The target is the HARP domain of bovine SWI/SNF-related matrix-associated actin-dependent regulator of chromatin subfamily A-like protein 1.

Target sequence: VVGSQQGRCIRNGERFQVKIGYNEALIAVFKSLPSRSYDPATKTWNFSMTDYGPLMKAAQRLPGITLQPLE

Starting antibody Fv, numbered sequentially along each chain: VH: QVQLVQSGAEVKKPGSSVKVSCKASGYTFTSALIHWVRQAPGQGLEWIGVINPKRGRTAYNQKFKGRATITADKSTSTAYMELSSLRSEDTAVYYCARDDYDESYGTNEIDVWGQGTLVTVSS VL: QIQLTQSPSSLSASVGDRVTITCSASSSAYEFYWYQQKPGKAPKAWIYKASNLQSGVPSRFSGSGSGTDYTLTISSLQPEDFATYYCQQDDFASWTFGGGTKVEIK

Predicted complex (target, then binder):
């Protein structure tokens, strides 16, 4: 398969963060989620856990993107 | 127009601390990040850390955790970097740099640097 | 922590020469940047996100690369381009810099 952009999710309490390089299509998914927040100091997006299911589902449809799920 | 003006050169003894200031003008201080970077004489650049002045959030290079403290004073539009337990290898020019970010798009851009502050640590 | 190896450490070139500087990362970085620094001056942002020229940077400069291998190219060297160039990577608020490439007049 053609090379893909890799990322992962990290849970911190009732929120989780996504660590992945810049990707325009994925940013559009993030912006569609009500709990979205961008941390410019670490260049990461974070969300309420209630958005985890919808986020992972939408991201799985994006070509060239692989997000490792929470453990 | 956008300017970062740093405090003057300092000469310090080993074991002491130094606090370098970086006064911002020409933009809304809380709308951008301030990074700190140093450069030892004849050497390359080394990142120390970053502060978001909006709420004081910081991140540090692991090498400097425990010795470096980055703060910001919103009322004077000034960022500070304090380095403690100084050693001779801390002799360097210390720079602040502005990181202009856009929360809506998740983008960052380092665009303006201070003039640098020489800190000399000598016995 | 991602290490950056910049090559060459210095080079001597004539006005009009094509100059290429490389930067290799020990593992893939999130984003890449280039800075220009003249003696006694602060670094200046030059290229962001590997290939985008900062405002005011002449079009003779270009950047390319992805993954671990990046280049900065000057298509026709001018007198004002003699400086030291640094690459820098950002891995989610973990910056490292290359060792620099000093471009000198021949």
């Amino acid at each position: 398969v053609v090379g893909s952009q890799q990322g992962r999710c990290i849970r911190n309490g009732e929120r989780f963060q996504v660590k992945i390089g810049y990707n325009e299509a994925l940013i559009a998914v993030f912006k569609s989620l009500p709990s979205r927040s961008y941390d410019p100091a670490t260049k990461t997006w974070n969300f309420s856990m209630t958005d985890y299911g919808p986020l992972m589902k939408a991201a799985q449809r994006l070509p060239g993107i692989t997000l490792q799920p929470l453990e | 127009q956008v300017q970062l003006v740093q405090s003057g050169a300092e000469v310090k003894k080993p074991g002491s601390s130094v606090k370098v200031s970086c006064k911002a003008s020409g933009y809304t201080f809380t709308s951008a990040l301030i990074h700190w970077v140093r450069q030892a004489p004849g050497q390359g650049l080394e990142w120390i850390g970053v502060i978001n002045p909006k709420r004081g959030r910081t991140a540090y290079n692991q090498k400097f955790k425990g010795r470096a403290t980055i703060t910001a004073d919103k009322s004077t539009s000034t960022a500070y970097m304090e380095l403690s337990s100084l050693r001779s290898e801390d002799t360097a020019v210390y720079y602040c740099a502005r990181d202009d970010y856009d929360e809506s798009y998740g983008t960052n851009e380092i665009d303006v640097w201070g003039q640098g502050t020489l800190v000399t640590v000598s016995s | 922590q991602i290490q950056l190896t910049q090559s060459p450490s210095s080079l001597s070139a004539s006005v009009g020469d094509r100059v290429t500087i490389t930067c290799s990362a020990s593992s893939s970085a999130y984003e890449f940047y280039w800075y220009q620094q003249k003696p006694g001056k602060a670094p200046k942002a030059w290229i962001y996100k590997a290939s985008n020229l900062q405002s005011g940077v002449p079009s003779r400069f270009s950047g390319s690369g992805s993954g671990t291998d990046y280049t900065l190219t000057i298509s026709s060297l001018q007198p004002e381009d003699f400086a030291t160039y640094y690459c820098q990577q950002d891995d989610f608020a973990s910056w490292t810099f290359g060792g620099g490439t000093k471009v000198e007049i021949k």

All structures and binding effects here come from computation, not measurement.

## Mutant 1

Does VL K49Y give better affinity than the starting design has? Yes, predicted affinity improves. Lys49 in CDR-L2 only grazes target Tyr22, whereas tyrosine packs against it, probably offering the ring a better matching surface. VL Glu31 also gains a hydrogen bond to the Tyr22 backbone, though VL Tyr30 loses contact with target Lys43. This becomes the working design.

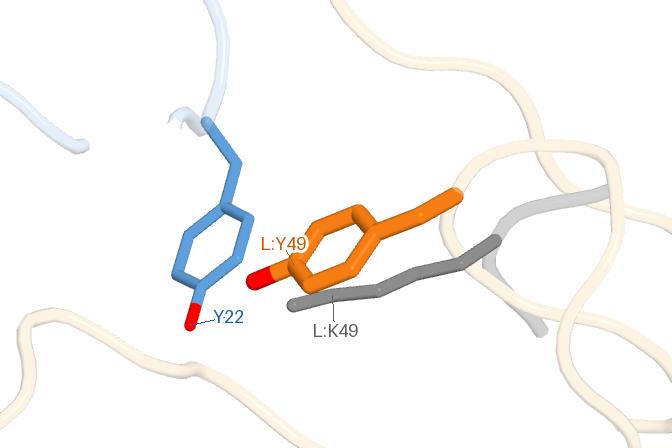
VL K49Y beside target Tyr22, with the old side chain gray, the new one orange and the target blue. Dashes in these pictures mark polar contacts in a single prediction; some don't hold up in repeat predictions, and the text doesn't count them.

## Mutant 2

Does VH S104D/VL Y49K weaken the interaction? Yes, the predicted weakening is large. In CDR-H3, Asp104 lacks the backbone hydrogen bond that serine makes to target Lys31, and the restored VL Lys49 lets go of target Tyr22. Among other shifts, VH Arg57 loses its salt bridge to target Asp39. This pair alone cannot tell us which mutation is responsible.

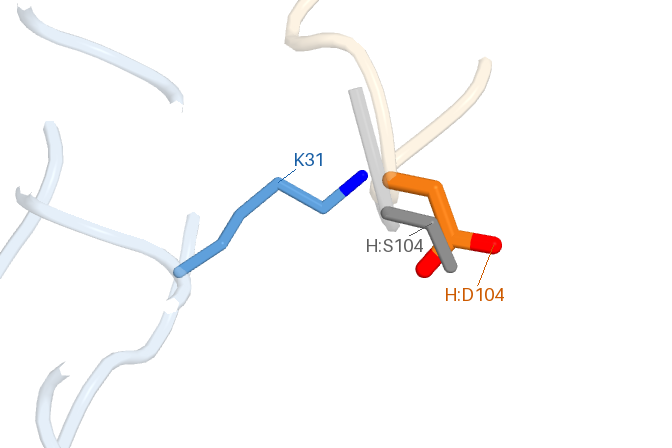
VH S104D with target Lys31.

## Mutant 3

How does VH G106V stack up against the working design? It falls far behind in predicted binding. Gly106 in CDR-H3 hydrogen-bonds through its backbone to target Tyr38, and with valine the complex cannot be modelled reliably. The loop may need glycine's small size or backbone freedom to approach so closely.

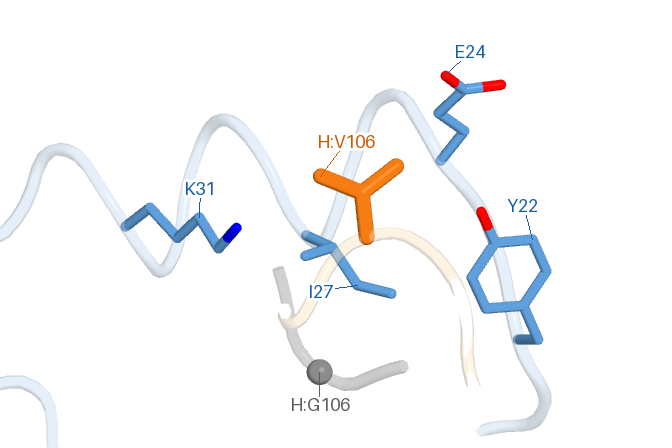
VH G106V, with the old binder laid onto the new pose, near target Tyr22, Glu24, Ile27 and Lys31.

## Mutant 4

Is binding gained or reduced with VL E31I? Predicted binding is probably reduced. Glu31 in CDR-L1 forms a salt bridge with target Lys43 and a hydrogen bond to the backbone of target Tyr22. Isoleucine rests against Lys43, but its hydrocarbon side chain can replace neither polar contact. Glutamate stays.

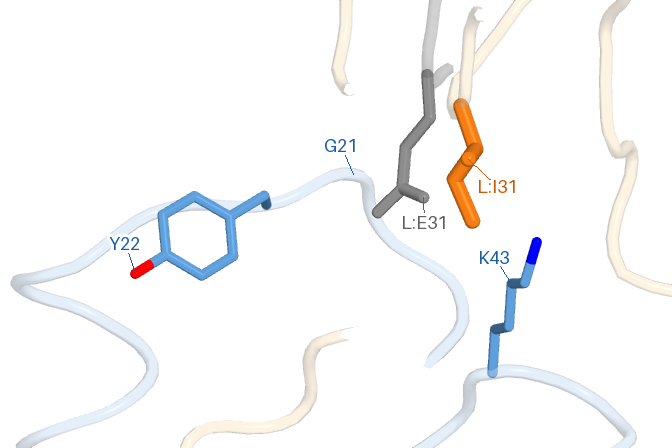
VL E31I with target Gly21, Tyr22 and Lys43.

## Mutant 5

Does VH Y101V/N108F improve affinity? No, computed affinity is much poorer. Both positions lie in CDR-H3, where Tyr101 lies against target Pro40, and Asn108 hydrogen-bonds to target Tyr38 and the Pro40 backbone while touching Lys43. The mutant has no trustworthy pose, so the cause could be the lost ring, the lost amide or both.

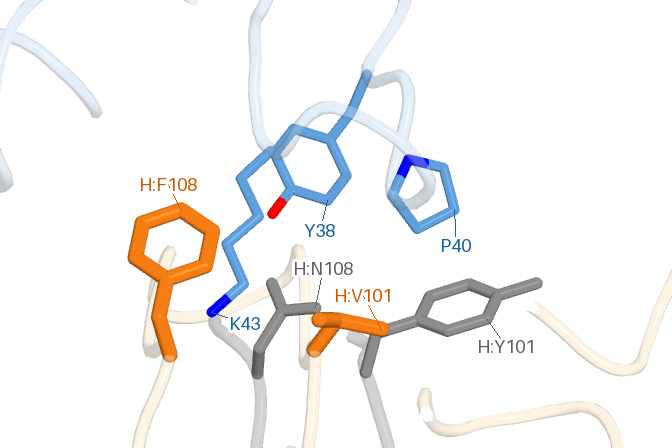
VH Y101V/N108F with target Tyr38, Pro40 and Lys43.

## Mutant 6

Does VH S104E/N108S loosen the interaction? Yes, it is predicted to weaken greatly. The working design uses these positions for hydrogen bonds to target Lys31, Tyr38 and Pro40. With a longer, charged residue at 104 and a shorter one at 108, no dependable binding arrangement emerges, and the two effects cannot be separated here.

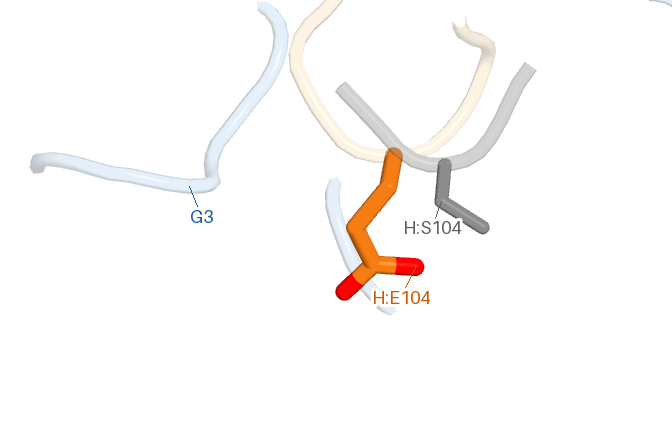
VH S104E, with the old binder laid onto the new pose, near target Gly3.

## Mutant 7

How does VL Y49F compare with the working design? The two are roughly level in predicted binding. Phenylalanine still packs against target Tyr22, although VL Glu31 loses its hydrogen bond to that residue's backbone. This suggests that the ring matters more than the hydroxyl at position 49. The working design keeps tyrosine.

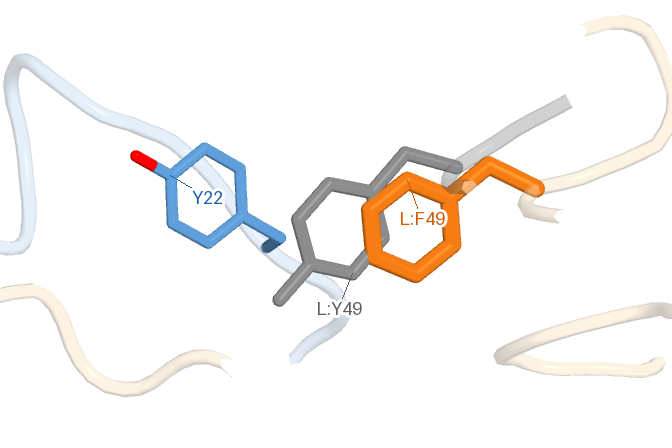
VL Y49F with target Tyr22.

## Mutant 8

Is binding gained or reduced with VH N108S alone? Computed binding is sharply reduced, and the binder can no longer be placed with confidence. Serine is polar, but is probably too short to bridge target Tyr38 and the Pro40 backbone as asparagine does. This mutation could by itself account for the loss in mutant 6.

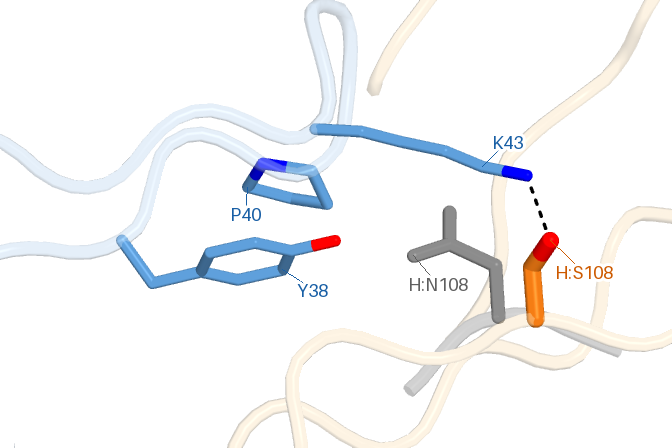
VH N108S with target Tyr38, Pro40 and Lys43.

## Mutant 9

Does VH S104D alone give better affinity? Yes, predicted affinity is better, and Asp104 joins the working design. The backbone hydrogen bond to target Lys31 is present before and after, so the gain may come from placing a negative charge near that lysine. The loss in mutant 2 now seems to lie with VL Y49K or with the combination.

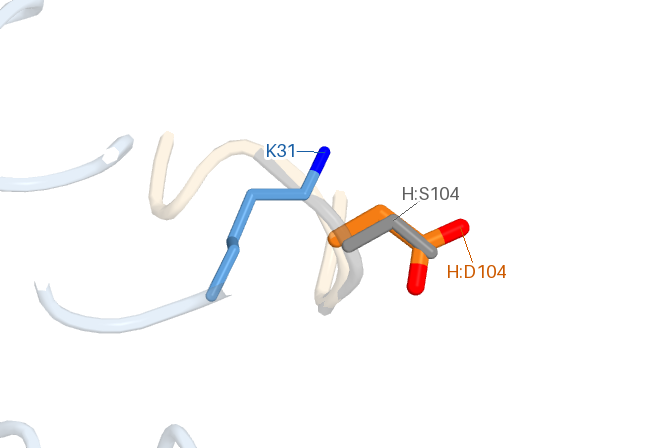
VH S104D with target Lys31.

## Mutant 10

Does VH T107D weaken the interaction? Yes, the modelled interaction is weaker. Threonine and aspartate at this CDR-H3 position both sit against target Tyr22, so no lost contact explains the result. One possibility is that a carboxylate beside the ring gives up water without finding a compensating partner.

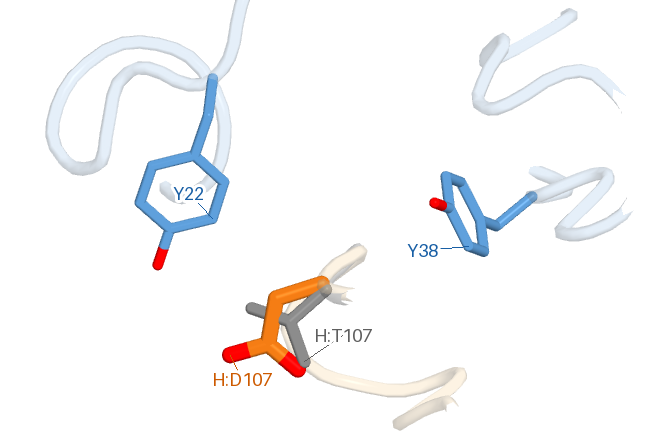
VH T107D with target Tyr22 and Tyr38.

## Mutant 11

Where does VH N108Q stand against the working design? It is behind in predicted binding. Glutamine keeps the amide and the hydrogen bonds to target Tyr38 and the Pro40 backbone. However, VH Asp104 loses its backbone bond to target Lys31, which VH Tyr105 now touches. The extra methylene may shift the surrounding loop.

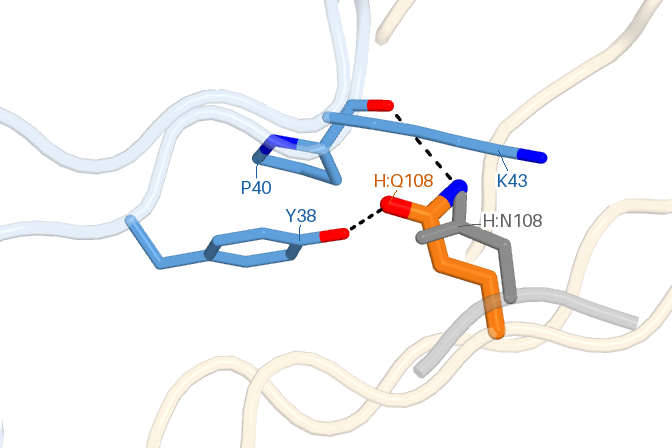
VH N108Q with target Tyr38, Pro40 and Lys43.

## Mutant 12

Is binding gained or reduced with VH T107M? It is predicted to be reduced. Methionine meets target Tyr22 just as threonine does, and VL Tyr30 adds a contact with target Gly21, so the contacts leave the decline unexplained. A longer, greasier side chain is not automatically a better partner for a ring.

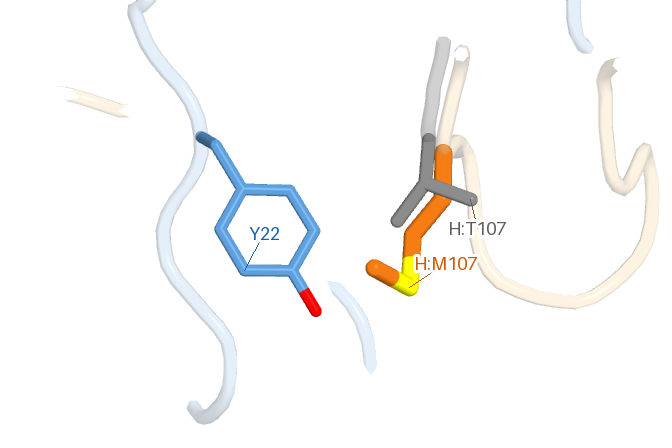
VH T107M with target Tyr22.

## Mutant 13

Does VL Y49K/A93G raise affinity? No, computed affinity is about equal, and neither mutation is kept. Lys49 gives up most of the contact with target Tyr22, and Gly93 in CDR-L3 most of that with target Thr42. New contacts may compensate, including VH Leu33 with target Ala41 and VH Glu103 with target Tyr38. Compared with mutant 2, this suggests that the cost of losing Tyr49 depends on context.

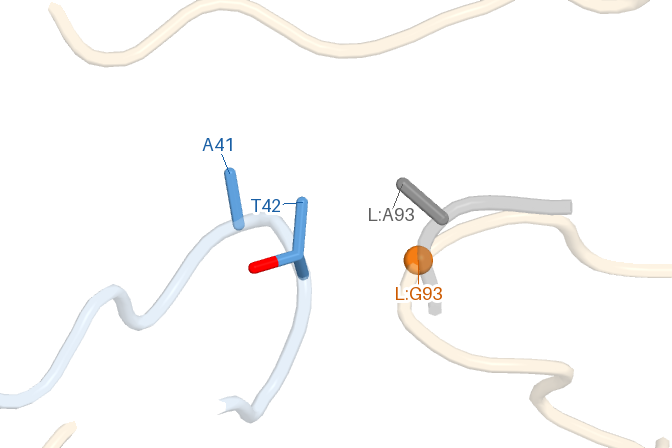
VL A93G with target Ala41 and Thr42.

## Mutant 14

Does VH V50L/T107R weaken the interaction? No, it is predicted to tighten. Val50 in CDR-H2 scarcely reaches target Ala41, while the longer leucine packs against it, as VH Arg57 now does too. Arg107 keeps the contact with target Tyr22 and adds a hydrogen bond to it. Both mutations enter the working design, though the pair does not reveal which helps.

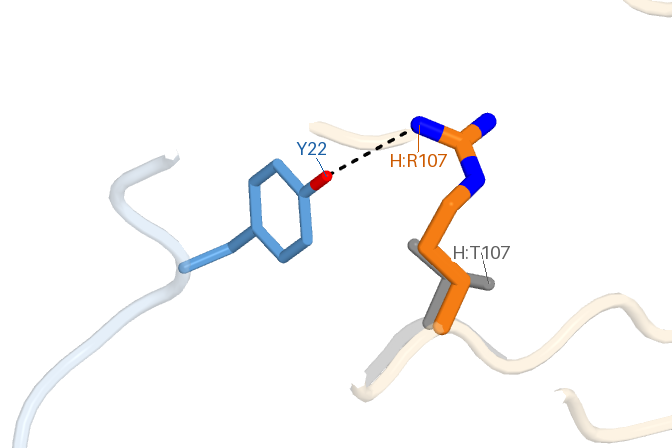
VH T107R with target Tyr22.

## Mutant 15

How does the reversion VH L50V stack up? It trails the working design in predicted binding. Both position 50 and VH Arg57 lose their packing against target Ala41, and a new salt bridge from VH Arg107 to target Glu24 does not make up the difference. Leucine stays, its extra reach apparently filling space beside the small alanine.

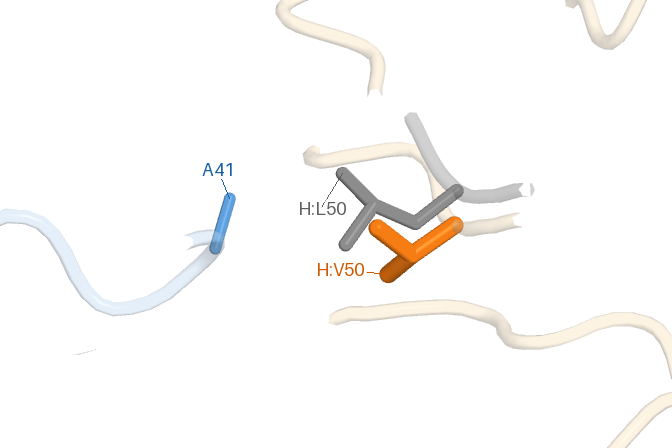
VH L50V with target Ala41.

## Mutant 16

Is binding gained or reduced with the other reversion, VH R107T? Neither; predicted binding is essentially unchanged. Threonine loses the hydrogen bond to target Tyr22 but still lies against it. Together, the two reversions point to Leu50 as the main source of the gain in mutant 14. The working design retains Arg107.

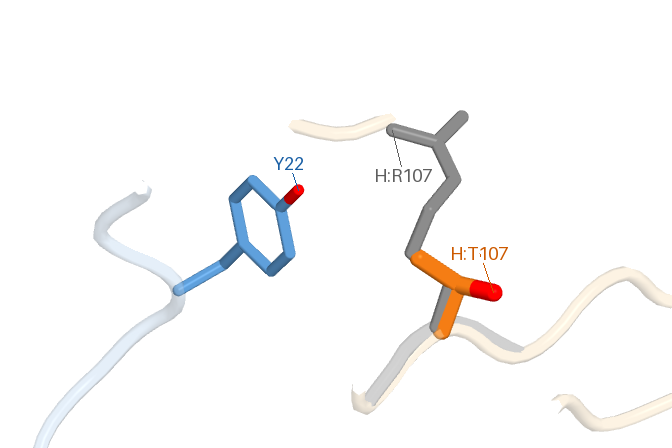
VH R107T with target Tyr22.

## Mutant 17

Does VH R57H/E103K give better affinity? No, expected affinity is far poorer. In CDR-H2, His57 loses arginine's salt bridge to target Asp39 and only brushes Ala41, from which VH Leu50 also withdraws. Position 103 in CDR-H3 skims target Tyr38 and Trp45 with either charge. The lost bridge is a plausible cause, but the charge reversal could also contribute.

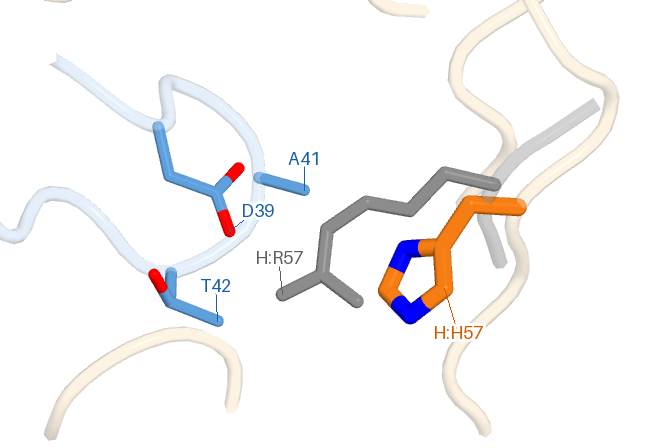
VH R57H with target Asp39, Ala41 and Thr42.

## Mutant 18

Does VL A93G alone weaken the interaction? Yes, the computed interaction weakens. Removing the methyl group leaves little contact with target Thr42, and VL Tyr30 comes away from target Ile20. New salt bridges elsewhere apparently fail to compensate. Alanine stays, and the tie in mutant 13 shows how a pair in another background can hide such a cost.

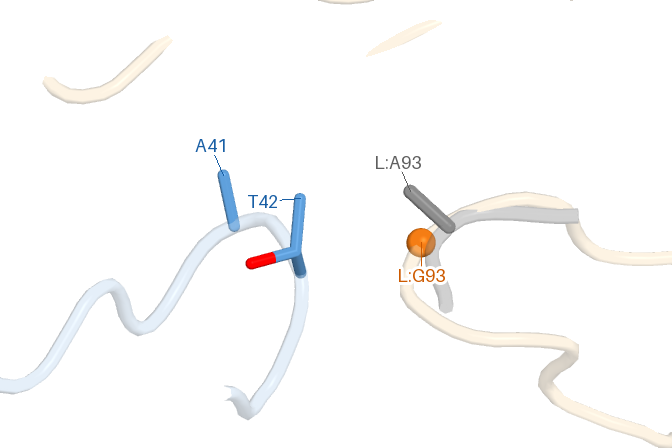
VL A93G with target Ala41 and Thr42.

## The resulting design

The best design overall is mutant 14, carrying VH V50L/S104D/T107R and VL K49Y. It is predicted to bind far better than the start, with moderate confidence in the modelled interface.

Final sequence: VH: QVQLVQSGAEVKKPGSSVKVSCKASGYTFTSALIHWVRQAPGQGLEWIGLINPKRGRTAYNQKFKGRATITADKSTSTAYMELSSLRSEDTAVYYCARDDYDEDYGRNEIDVWGQGTLVTVSS VL: QIQLTQSPSSLSASVGDRVTITCSASSSAYEFYWYQQKPGKAPKAWIYYASNLQSGVPSRFSGSGSGTDYTLTISSLQPEDFATYYCQQDDFASWTFGGGTKVEIK

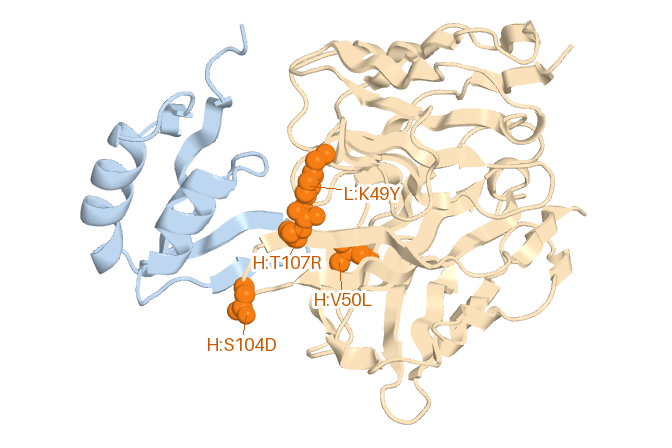
The final complex, with the target pale blue, the binder pale orange and side chains that differ from the start as orange spheres.

## What the target wants

The predictions favor a CDR-H3 fitted closely to target Tyr38 and Pro40, with glycine at VH 106 and asparagine at VH 108. Around that core, they favor aspartate at VH 104 near target Lys31, leucine at VH 50 against target Ala41, and alanine at VL 93 against target Thr42. Target Tyr22 generally prefers an aromatic ring at VL 49 and accepts threonine or arginine at VH 107.

Polar partners also appear worth keeping: VL Glu31 near target Tyr22 and Lys43, and VH Arg57 opposite target Asp39, although Arg57, like VH Tyr101, is changed only in a pair. VL Tyr33 and Asp90 engage target Lys43, and VL Tyr30 and Phe92 pack around target Ile20, but no mutant tests them.

The predictions argue most strongly against valine at VH 106 and serine at VH 108. They also disfavor lengthening Asn108 to glutamine, placing aspartate or methionine at VH 107, and trimming the side chains at VH 50 or VL 93.